# Fitting a nanobody to a winged helix-turn-helix regulator

Charged side chains are comfortable in water, so a binder that covers them has to replace the hydrogen bonds they lose. That was the problem on this winged helix-turn-helix transcriptional regulator from Desulfobulbaceae, where the site mixed an acidic helix, scattered positive charges and aromatic rings on neighbouring strands. All structures and outcomes here are computed predictions, and none was checked by experiment.

Target sequence: MNDHDVENVAALLKTMAHPIRLKILCLLQDREMTVGEIRDEVKTTNANVSQHLSILRNKDIISFRKDANFIFNKIADPRIIDLMATMKTTFCPED

Starting nanobody: QVQLVESGGGLVQPGRSLRLSCAASGYTISKHSTAWYRQAPGKQRELVASIYSDGSTEYADSVKGRFTISRDNGKNTVYLQMNSLKPEDTAVYYCNVGARGYWGQGTQVTVSS

This is the structural model for those sequences.
């Protein structure tokens, strides 16, 4: 792979390498979720969830979809969905 | 084991009211978010109202001022009070706990003259 691709993949992995951000991505691999739903499942503060969502959004890992007045977070890149599924299968033998 | 039992649906005339209930067991609703979704025939399921663990609520614009989500932690039950019902509120209503895919079979609400 060229040096540009290596740098992009390394940056992606660095962004994902946080327990809270990995848990957010695990939740989102199956469905879209509001911020409040994510906060309640991750069991952390509003400020901490918002910070981690901003980090993921700034790297285009997640995006927002507005439905009426609700804002749903979702994984923006289907390759990340595939990566999360592979990591789950490889490292979490019980589904 | 988590179980959700939705009830309170029916056939009503426009302008009338219904109260939906979602009784949960095997799960403590005050520690998680609970939401009501609805699905009309031929349409995608849509979020109608949410109540979060801290007691805050959110509503779809189409139901604000007419619908109220609430909970009774002692009964481990979430409610949707639906006032001023319109034909466009016709749908199967589902409750969802913790955004985890815990769903009941739904309760039909039909608003028709």
């Amino acid at each position: 792979m060229n040096d540009h691709d290596v740098e992009n993949v390394a940056a992606l992995l660095k962004t994902m390498a946080h327990p809270i951000r990995l848990k957010i991505l695990c939740l989102l691999q199956d469905r879209e979720m509001t911020v409040g739903e994510i906060r309640d499942e991750v069991k952390t503060t509003n400020a901490n969830v918002s910070q981690h969502l901003s980090i993921l959004r700034n790297k285009d890992i997640i995006s927002f979809r507005k439905d009426a007045n609700f804002i749903f977070n979702k994984i923006a890149d289907p390759r990340i969905i595939d990566l999360m599924a592979t990591m789950k299968t490889t490292f979490c033998p019980e589904d | 084991q988590v179980q959700l039992v939705e009830s309170g649906g029916g056939l009503v005339q426009p302008g009338r009211s219904l109260r939906l209930s979602c009784a949960a067991s095997g799960y403590t609703i005050s520690k998680h978010s609970t939401a009501w979704y609805r699905q009309a025939p031929g349409k995608q399921r849509e979020l109608v109202a949410s109540i979060y663990s801290d007691g805050s609520t959110e509503y779809a614009d189409s139901v604000k001022g007419r619908f109220t989500i609430s909970r009774d932690n002692g009964k481990n039950t979430v409610y949707l009070q639906m006032n001023s019902l319109k034909p466009e509120d016709t749908a199967v209503y589902y409750c969802n706990v913790g955004a985890r895919g815990y769903w009941g079979q739904g309760t039909q609400v039909t608003v028709s003259s």

Residues are numbered sequentially along each chain, without an antibody numbering scheme. Every mutation was made in the binder, and each step was compared with the running best, initially the starting nanobody.

## The acidic helix and the aromatic strands

Step 1 was S33I+G98V. Ser33 in CDR1 had a backbone hydrogen bond to target Asp40, while Gly98 in CDR3 grazed target Glu41. The modelled interface deteriorated sharply, and the nanobody could not be placed reliably. Branched hydrophobic side chains may have crowded the acidic helix.

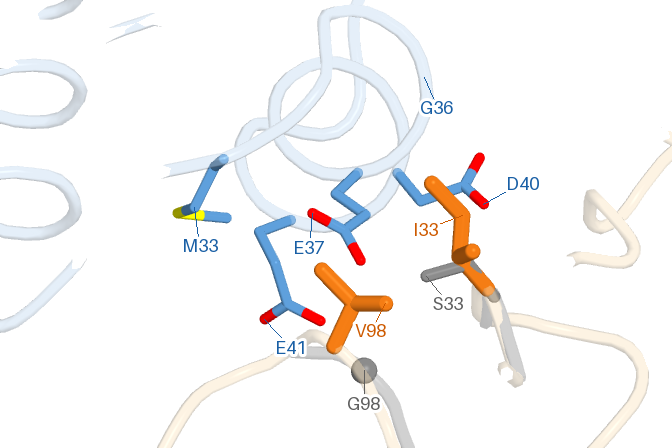
S33I+G98V overlaid on the earlier pose near target Glu37, Asp40 and Glu41, with old side chains gray, new ones orange and target residues blue. The close-ups each come from a single predicted structure, whose polar contacts are dashed; only those that persist from model to model count as bonds in the text.

Step 2 combined E58M+G101K. Glu58 in CDR2 lay against target Phe70, and Gly101 in CDR3 brushed target Arg31. Predicted binding improved, making this the running best. Both replacements kept those contacts. Elsewhere, binder Ser33 settled against target Glu37, and binder Arg100 gained a salt bridge to target Glu32 while approaching the like-charged Arg65. These indirect changes may have mattered more than either new side chain.

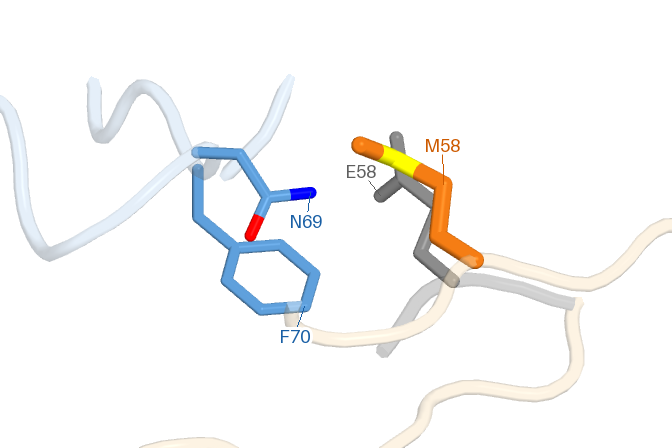
E58M beside target Asn69 and Phe70.

Step 3 tried Y52N+S53E in CDR2. Tyr52 hydrogen-bonded to target Thr34 and covered Gly36 and Glu37, while Ser53 bonded to target Asp40 through backbone and side chain. Predicted binding fell steeply, with no dependable pose. Losing the ring and putting a carboxylate beside Asp40 were both plausible causes.

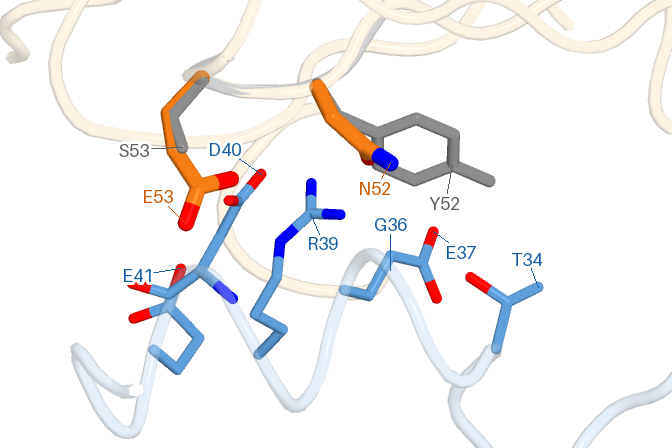
Y52N+S53E superimposed on the earlier pose, with target Thr34, Gly36, Glu37 and Asp40.

In step 4, S53G+K101R changed the serine bonded to target Asp40 and the lysine at the edge of target Arg31. The modelled interface deteriorated. Gly53 kept only the backbone bond, Arg101 brought its charge near Arg31, and binder Arg100 swapped its salt bridge from target Glu32 to Glu37. Lost contact and repulsion could each have contributed.

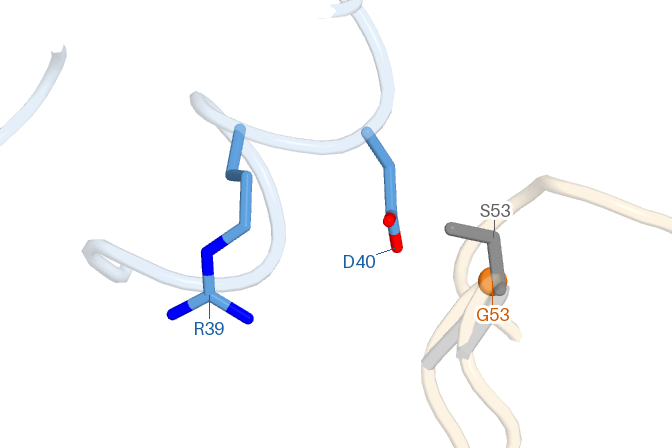
S53G near target Arg39 and Asp40.

Step 5 introduced T34S+S53M. The binder's Thr34, in CDR1, had no lasting target contact, and Ser53 still bonded to target Asp40. Predicted binding improved, and both mutations were carried forward. Ser34 made no steady contact either, while Met53 kept the backbone bond and lay against Asp40. Packing may have substituted for the hydroxyl's bond, though an internal effect of Ser34 was also possible.

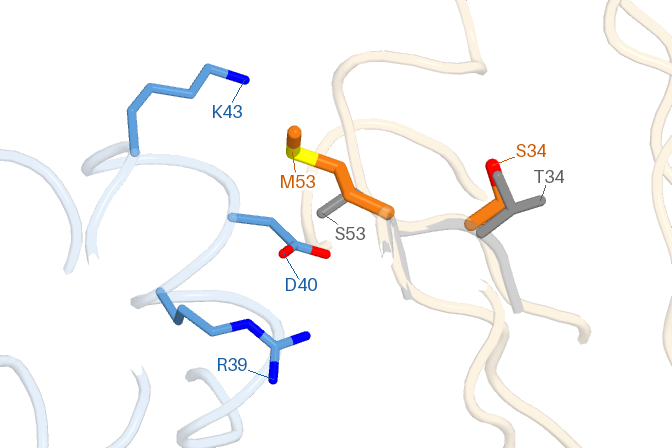
T34S+S53M with target Arg39, Asp40 and Lys43.

Step 6 was M53G+G98A. Met53 rested on target Asp40, and Gly98 by now had a backbone bond to target Arg31. Predicted binding was reduced. Both positions kept their backbone bonds and binder Ser33 regained one to Asp40, but neither residue 53 nor binder Tyr52 packed against that aspartate any longer. Glycine probably left this patch too open or flexible.

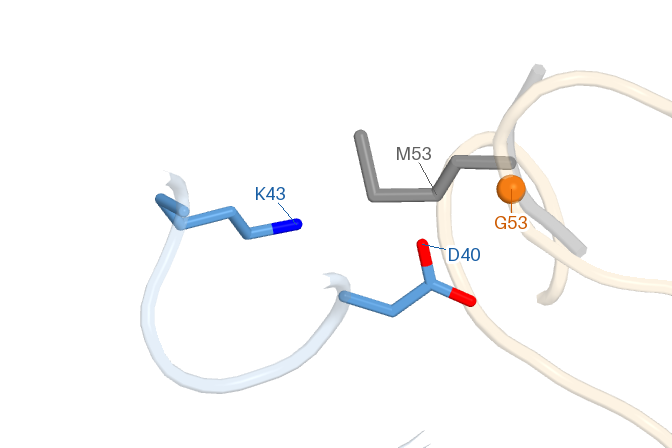
M53G next to target Asp40 and Lys43.

## CDR3 and its neighbours

Step 7 paired Y52N+A99H. Tyr52 spanned target Thr34, Gly36, Glu37 and Asp40, while Ala99 in CDR3 sat against target Met33 and Glu37. The modelled interface deteriorated badly, and its geometry became uncertain. Asparagine could hardly cover the tyrosine's footprint, and histidine may have been too large for the alanine's space.

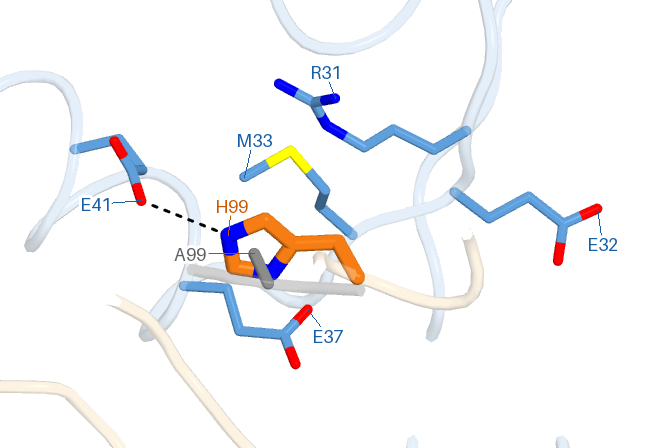
A99H among target Arg31, Met33, Glu37 and Glu41.

Step 8 made Y27S+G98Y. Tyr27 in CDR1 only skimmed target Glu41, and Gly98 bonded to target Arg31 through its backbone. Predicted binding declined. Ser27 had no stable contact, and Tyr98 leaned on Glu41 without the Arg31 bond. Binder Arg100 also left target Phe72, suggesting that the new ring had shifted CDR3.

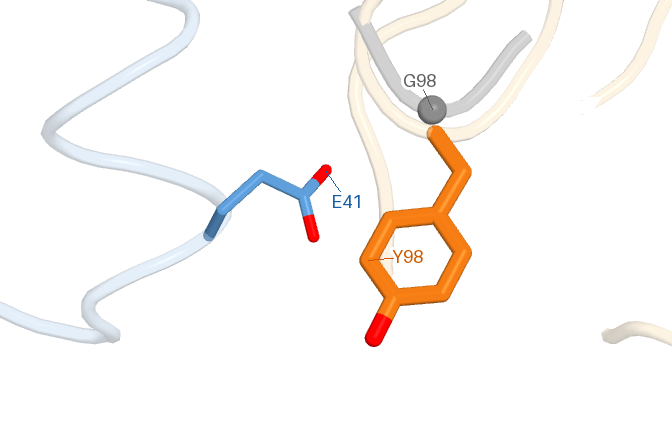
G98Y beside target Glu41.

Step 9 brought D54H+R100I. Asp54 in CDR2 lightly touched target Arg39, while Arg100 packed against target Glu32 and Phe72 and bonded to the Glu32 backbone. A large drop in predicted binding followed, and no convincing pose emerged. Isoleucine lacks arginine's reach and side-chain hydrogen bonding, and histidine removed a charge complementary to Arg39, so either could have been responsible.

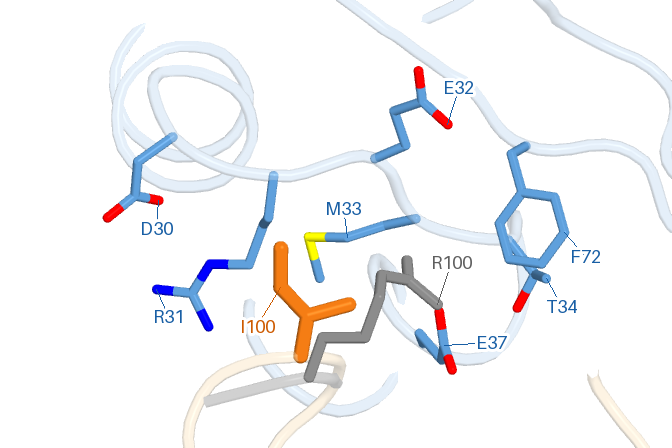
R100I laid onto the earlier pose near target Arg31, Glu32, Met33 and Phe72.

## CDR2, from Asp40 to Phe70

Step 10, M53S+M58E, restored the starting residues in place of the methionines lying on target Asp40 and Phe70. Predicted binding was essentially unchanged, and the running best stayed. Ser53 recovered its side-chain bond to Asp40, while Glu58 only grazed Phe70. Apparently either bonding or packing could serve at 53, unless the mutations offset each other.

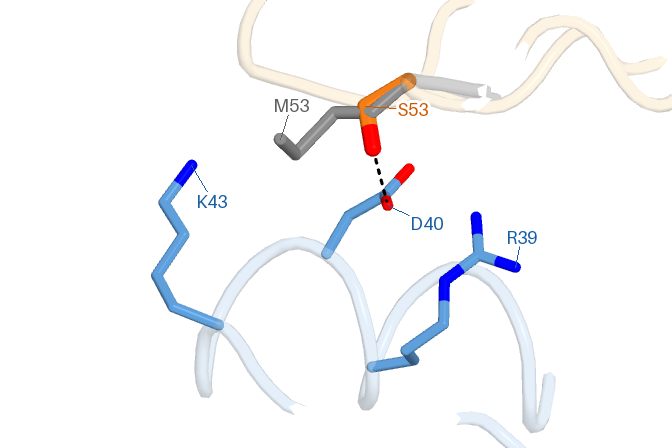
M53S with target Arg39, Asp40 and Lys43.

Step 11 was M58E+Y59F. Met58 lay on target Phe70, and Tyr59 in CDR2 made a backbone bond to target Asn69. The modelled interface improved, and this became the running best. Glu58 touched Phe70 only lightly and Phe59 kept the backbone bond. Those contacts did not explain the gain, nor could it be assigned to one mutation.

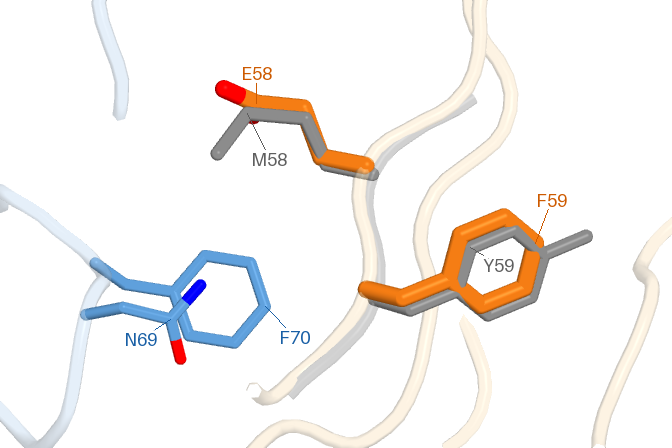
M58E+Y59F near target Asn69 and Phe70.

## CDR1 and the charged rim

Step 12 changed CDR1 with K31Y+H32R. The backbone of Lys31 bonded to target Lys43, and His32 hydrogen-bonded to target Glu41. Predicted binding was reduced. Tyr31 retained the backbone bond, while Arg32 packed against Glu41 and formed a salt bridge. An exposed ion pair competes with water, so it may have repaid too little to cover the other changes.

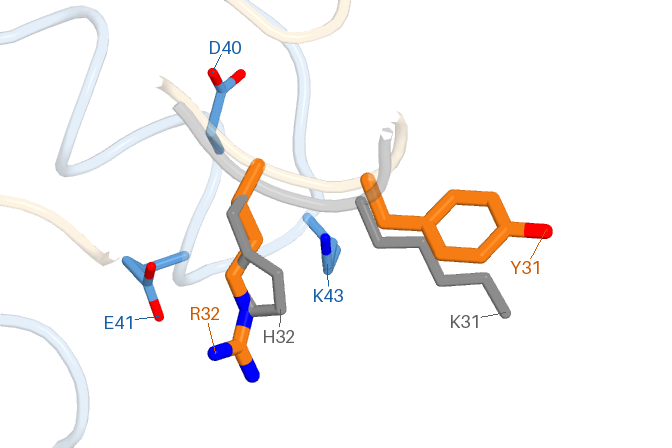
K31Y+H32R facing target Asp40, Glu41 and Lys43.

Step 13, K31H+K101F, replaced the lysine bonded through its backbone to target Lys43 and the one brushing target Arg31. The modelled interface deteriorated markedly. Yet His31 kept the bond, Phe101 packed on Arg31, and binder Ala99 reached target Glu41. The contacts offered no clear explanation, although losing positive charge near an acidic helix might have mattered.

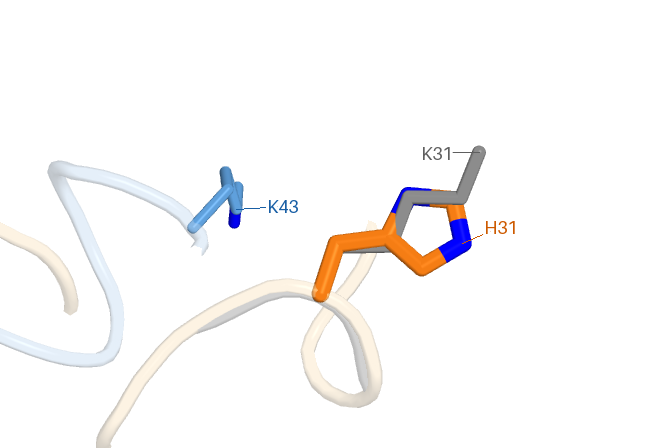
K31H beside target Lys43.

Step 14 combined M53S+R100P. Met53 covered target Asp40, and Arg100 lay against target Glu32 and Phe72, close to Arg65. Predicted binding was greatly reduced. Ser53 bonded to Asp40, as did the backbone of binder Ser33, but Pro100 packed on target Arg31 instead, and binder Ala99 lost target Met33 and Glu37. Since Ser53 had been tolerated in step 10, proline distorting CDR3 was the likelier cause.

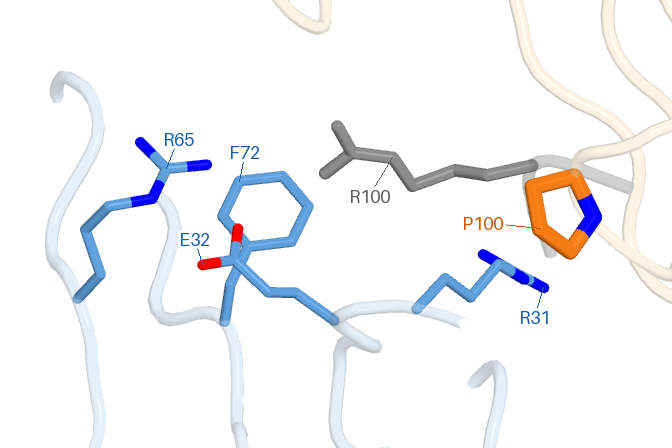
R100P with target Arg31, Glu32, Arg65 and Phe72.

## The helix face and its flanks

Step 15 tried K31R+Y52R. Lys31 had its backbone bond to target Lys43, and Tyr52 bonded to target Thr34 while covering the helix. Predicted binding dropped heavily, leaving no trustworthy pose. A positive charge might seem suited to this acidic surface, but flexible arginine probably could not reproduce the ring's fit.

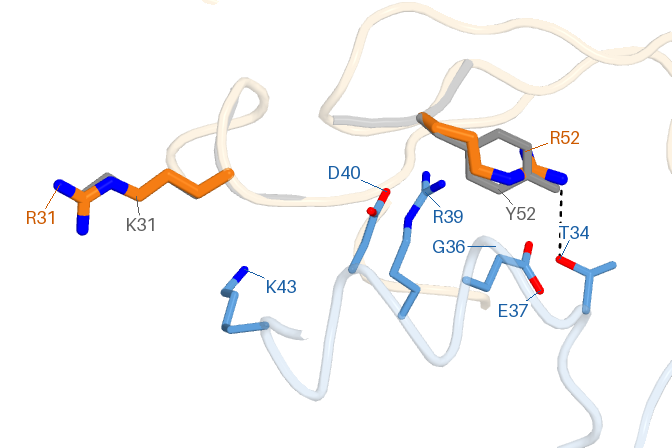
K31R+Y52R overlaid on the earlier pose near target Thr34, Glu37, Asp40 and Lys43.

Step 16 was Y27H+Y52Q, replacing the tyrosine skimming target Glu41 and the one spread over target Thr34, Gly36, Glu37 and Asp40. The modelled interface deteriorated severely. His27 had no persistent contact, and Gln52 bonded to target Arg39 in place of all the ring's contacts. Together with the asparagine and arginine variants, this suggested that position 52 needed a broad, flat side chain.

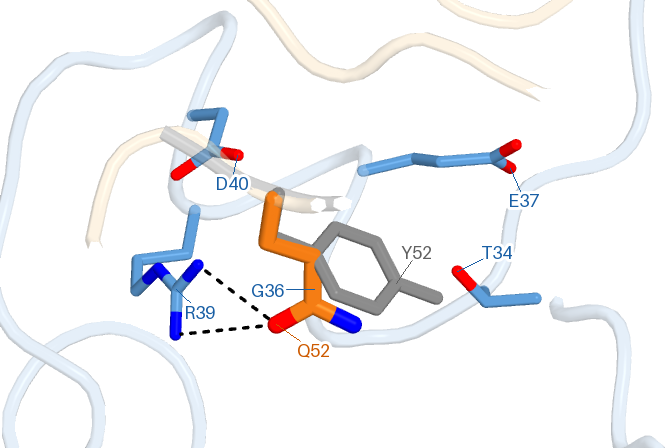
Y52Q with target Thr34, Gly36, Glu37, Arg39 and Asp40.

Step 17 made S56E+K101L. Ser56 in CDR2 had no steady partner, and Lys101 grazed target Arg31. Predicted binding stayed about level, so the running best was retained. Glu56 formed a salt bridge with target Arg39, and Leu101 remained peripheral. The bridge may have been worth little in water, or may have been offset by losing the lysine.

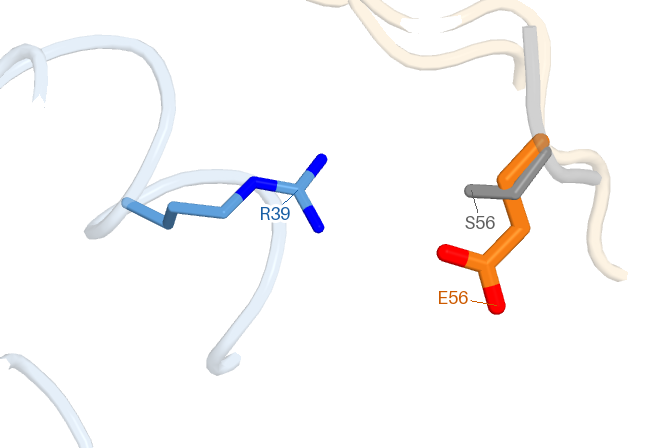
S56E beside target Arg39.

Step 18, M53G+K101R, altered the methionine on target Asp40 and the lysine near target Arg31. The modelled interface deteriorated. Gly53 kept its backbone bond, but binder Tyr52 lost its Asp40 packing and Arg101 approached the like-charged Arg31. Binder Ser33 bonded to Asp40 and binder Glu58 packed on target Phe70, evidently without compensating. As in step 4, the effects of glycine and arginine could not be separated.

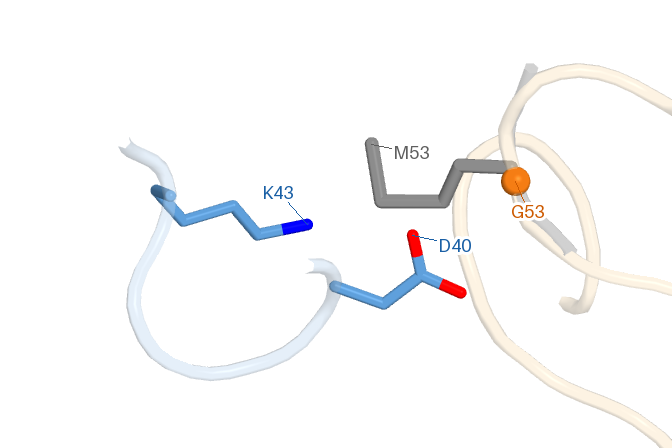
M53G near target Asp40 and Lys43.

Step 19 paired K31W+M53K. Lys31 bonded through its backbone to target Lys43, and Met53 bonded to and packed on target Asp40. Predicted binding was much reduced. Lys53 kept those contacts and added a bond to the Asp40 backbone, but Trp31 had no steady contact. Binder Tyr52 lost its bond to target Thr34, and binder Ala60 left target Phe70. Despite new bonds from binder Ser33 and Ser56, the nanobody seemed to have shifted into a poorer fit.

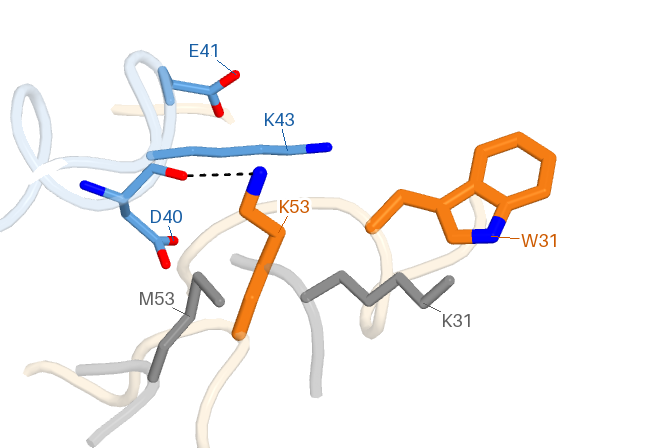
K31W+M53K with target Asp40, Glu41 and Lys43.

## What the site asks of a binder

The best design overall came from step 11 and carried T34S+S53M+Y59F+G101K, with position 58 back at glutamate. Its predicted binding was far better than the start's, although confidence in the modelled interface was only moderate.

Final nanobody: QVQLVESGGGLVQPGRSLRLSCAASGYTISKHSSAWYRQAPGKQRELVASIYMDGSTEFADSVKGRFTISRDNGKNTVYLQMNSLKPEDTAVYYCNVGARKYWGQGTQVTVSS

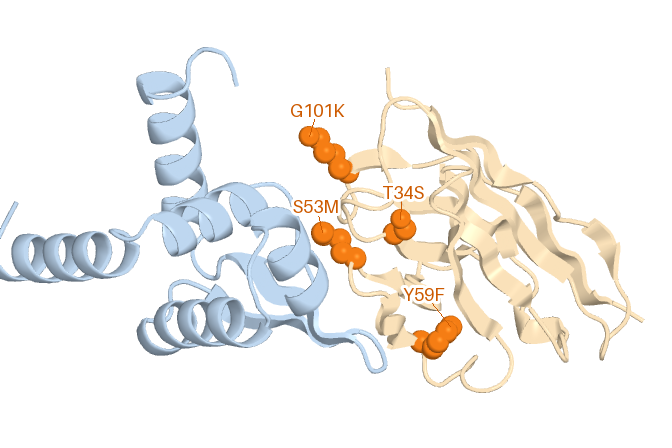
The final complex, with the target pale blue, the binder pale orange and side chains that differ from the start as orange spheres.

Because mutations came in pairs, individual preferences remain inferences. The predictions most consistently favored binder Tyr52, bonded to target Thr34 with its ring across the helix. Beside it, position 53 suited methionine or serine, which could pack on or bond to target Asp40.

In CDR3, they favored small Gly98 and Ala99 near target Arg31 and Met33, followed by a long Arg100 reaching target Glu32 and Phe72. In CDR1, they favored keeping Lys31 and His32 opposite target Lys43 and Glu41. The final model also paired binder Asp54 with target Arg39, while binder Leu47, Phe59, Ala60 and Asp61 met target Asn69, Phe70 and Phe72 through packing and backbone bonds. Position 58 accepted methionine or glutamate, and 101 accepted lysine or leucine.

The predictions argued against replacing Tyr52 or Arg100, putting glycine at 53, enlarging 98 or 99, and placing rings at 31 or arginine at 101. Variants with an extra salt bridge at binder position 32 or 56 brought no predicted gain, so preserving the close fit over the helix appeared to matter more than pairing every charge.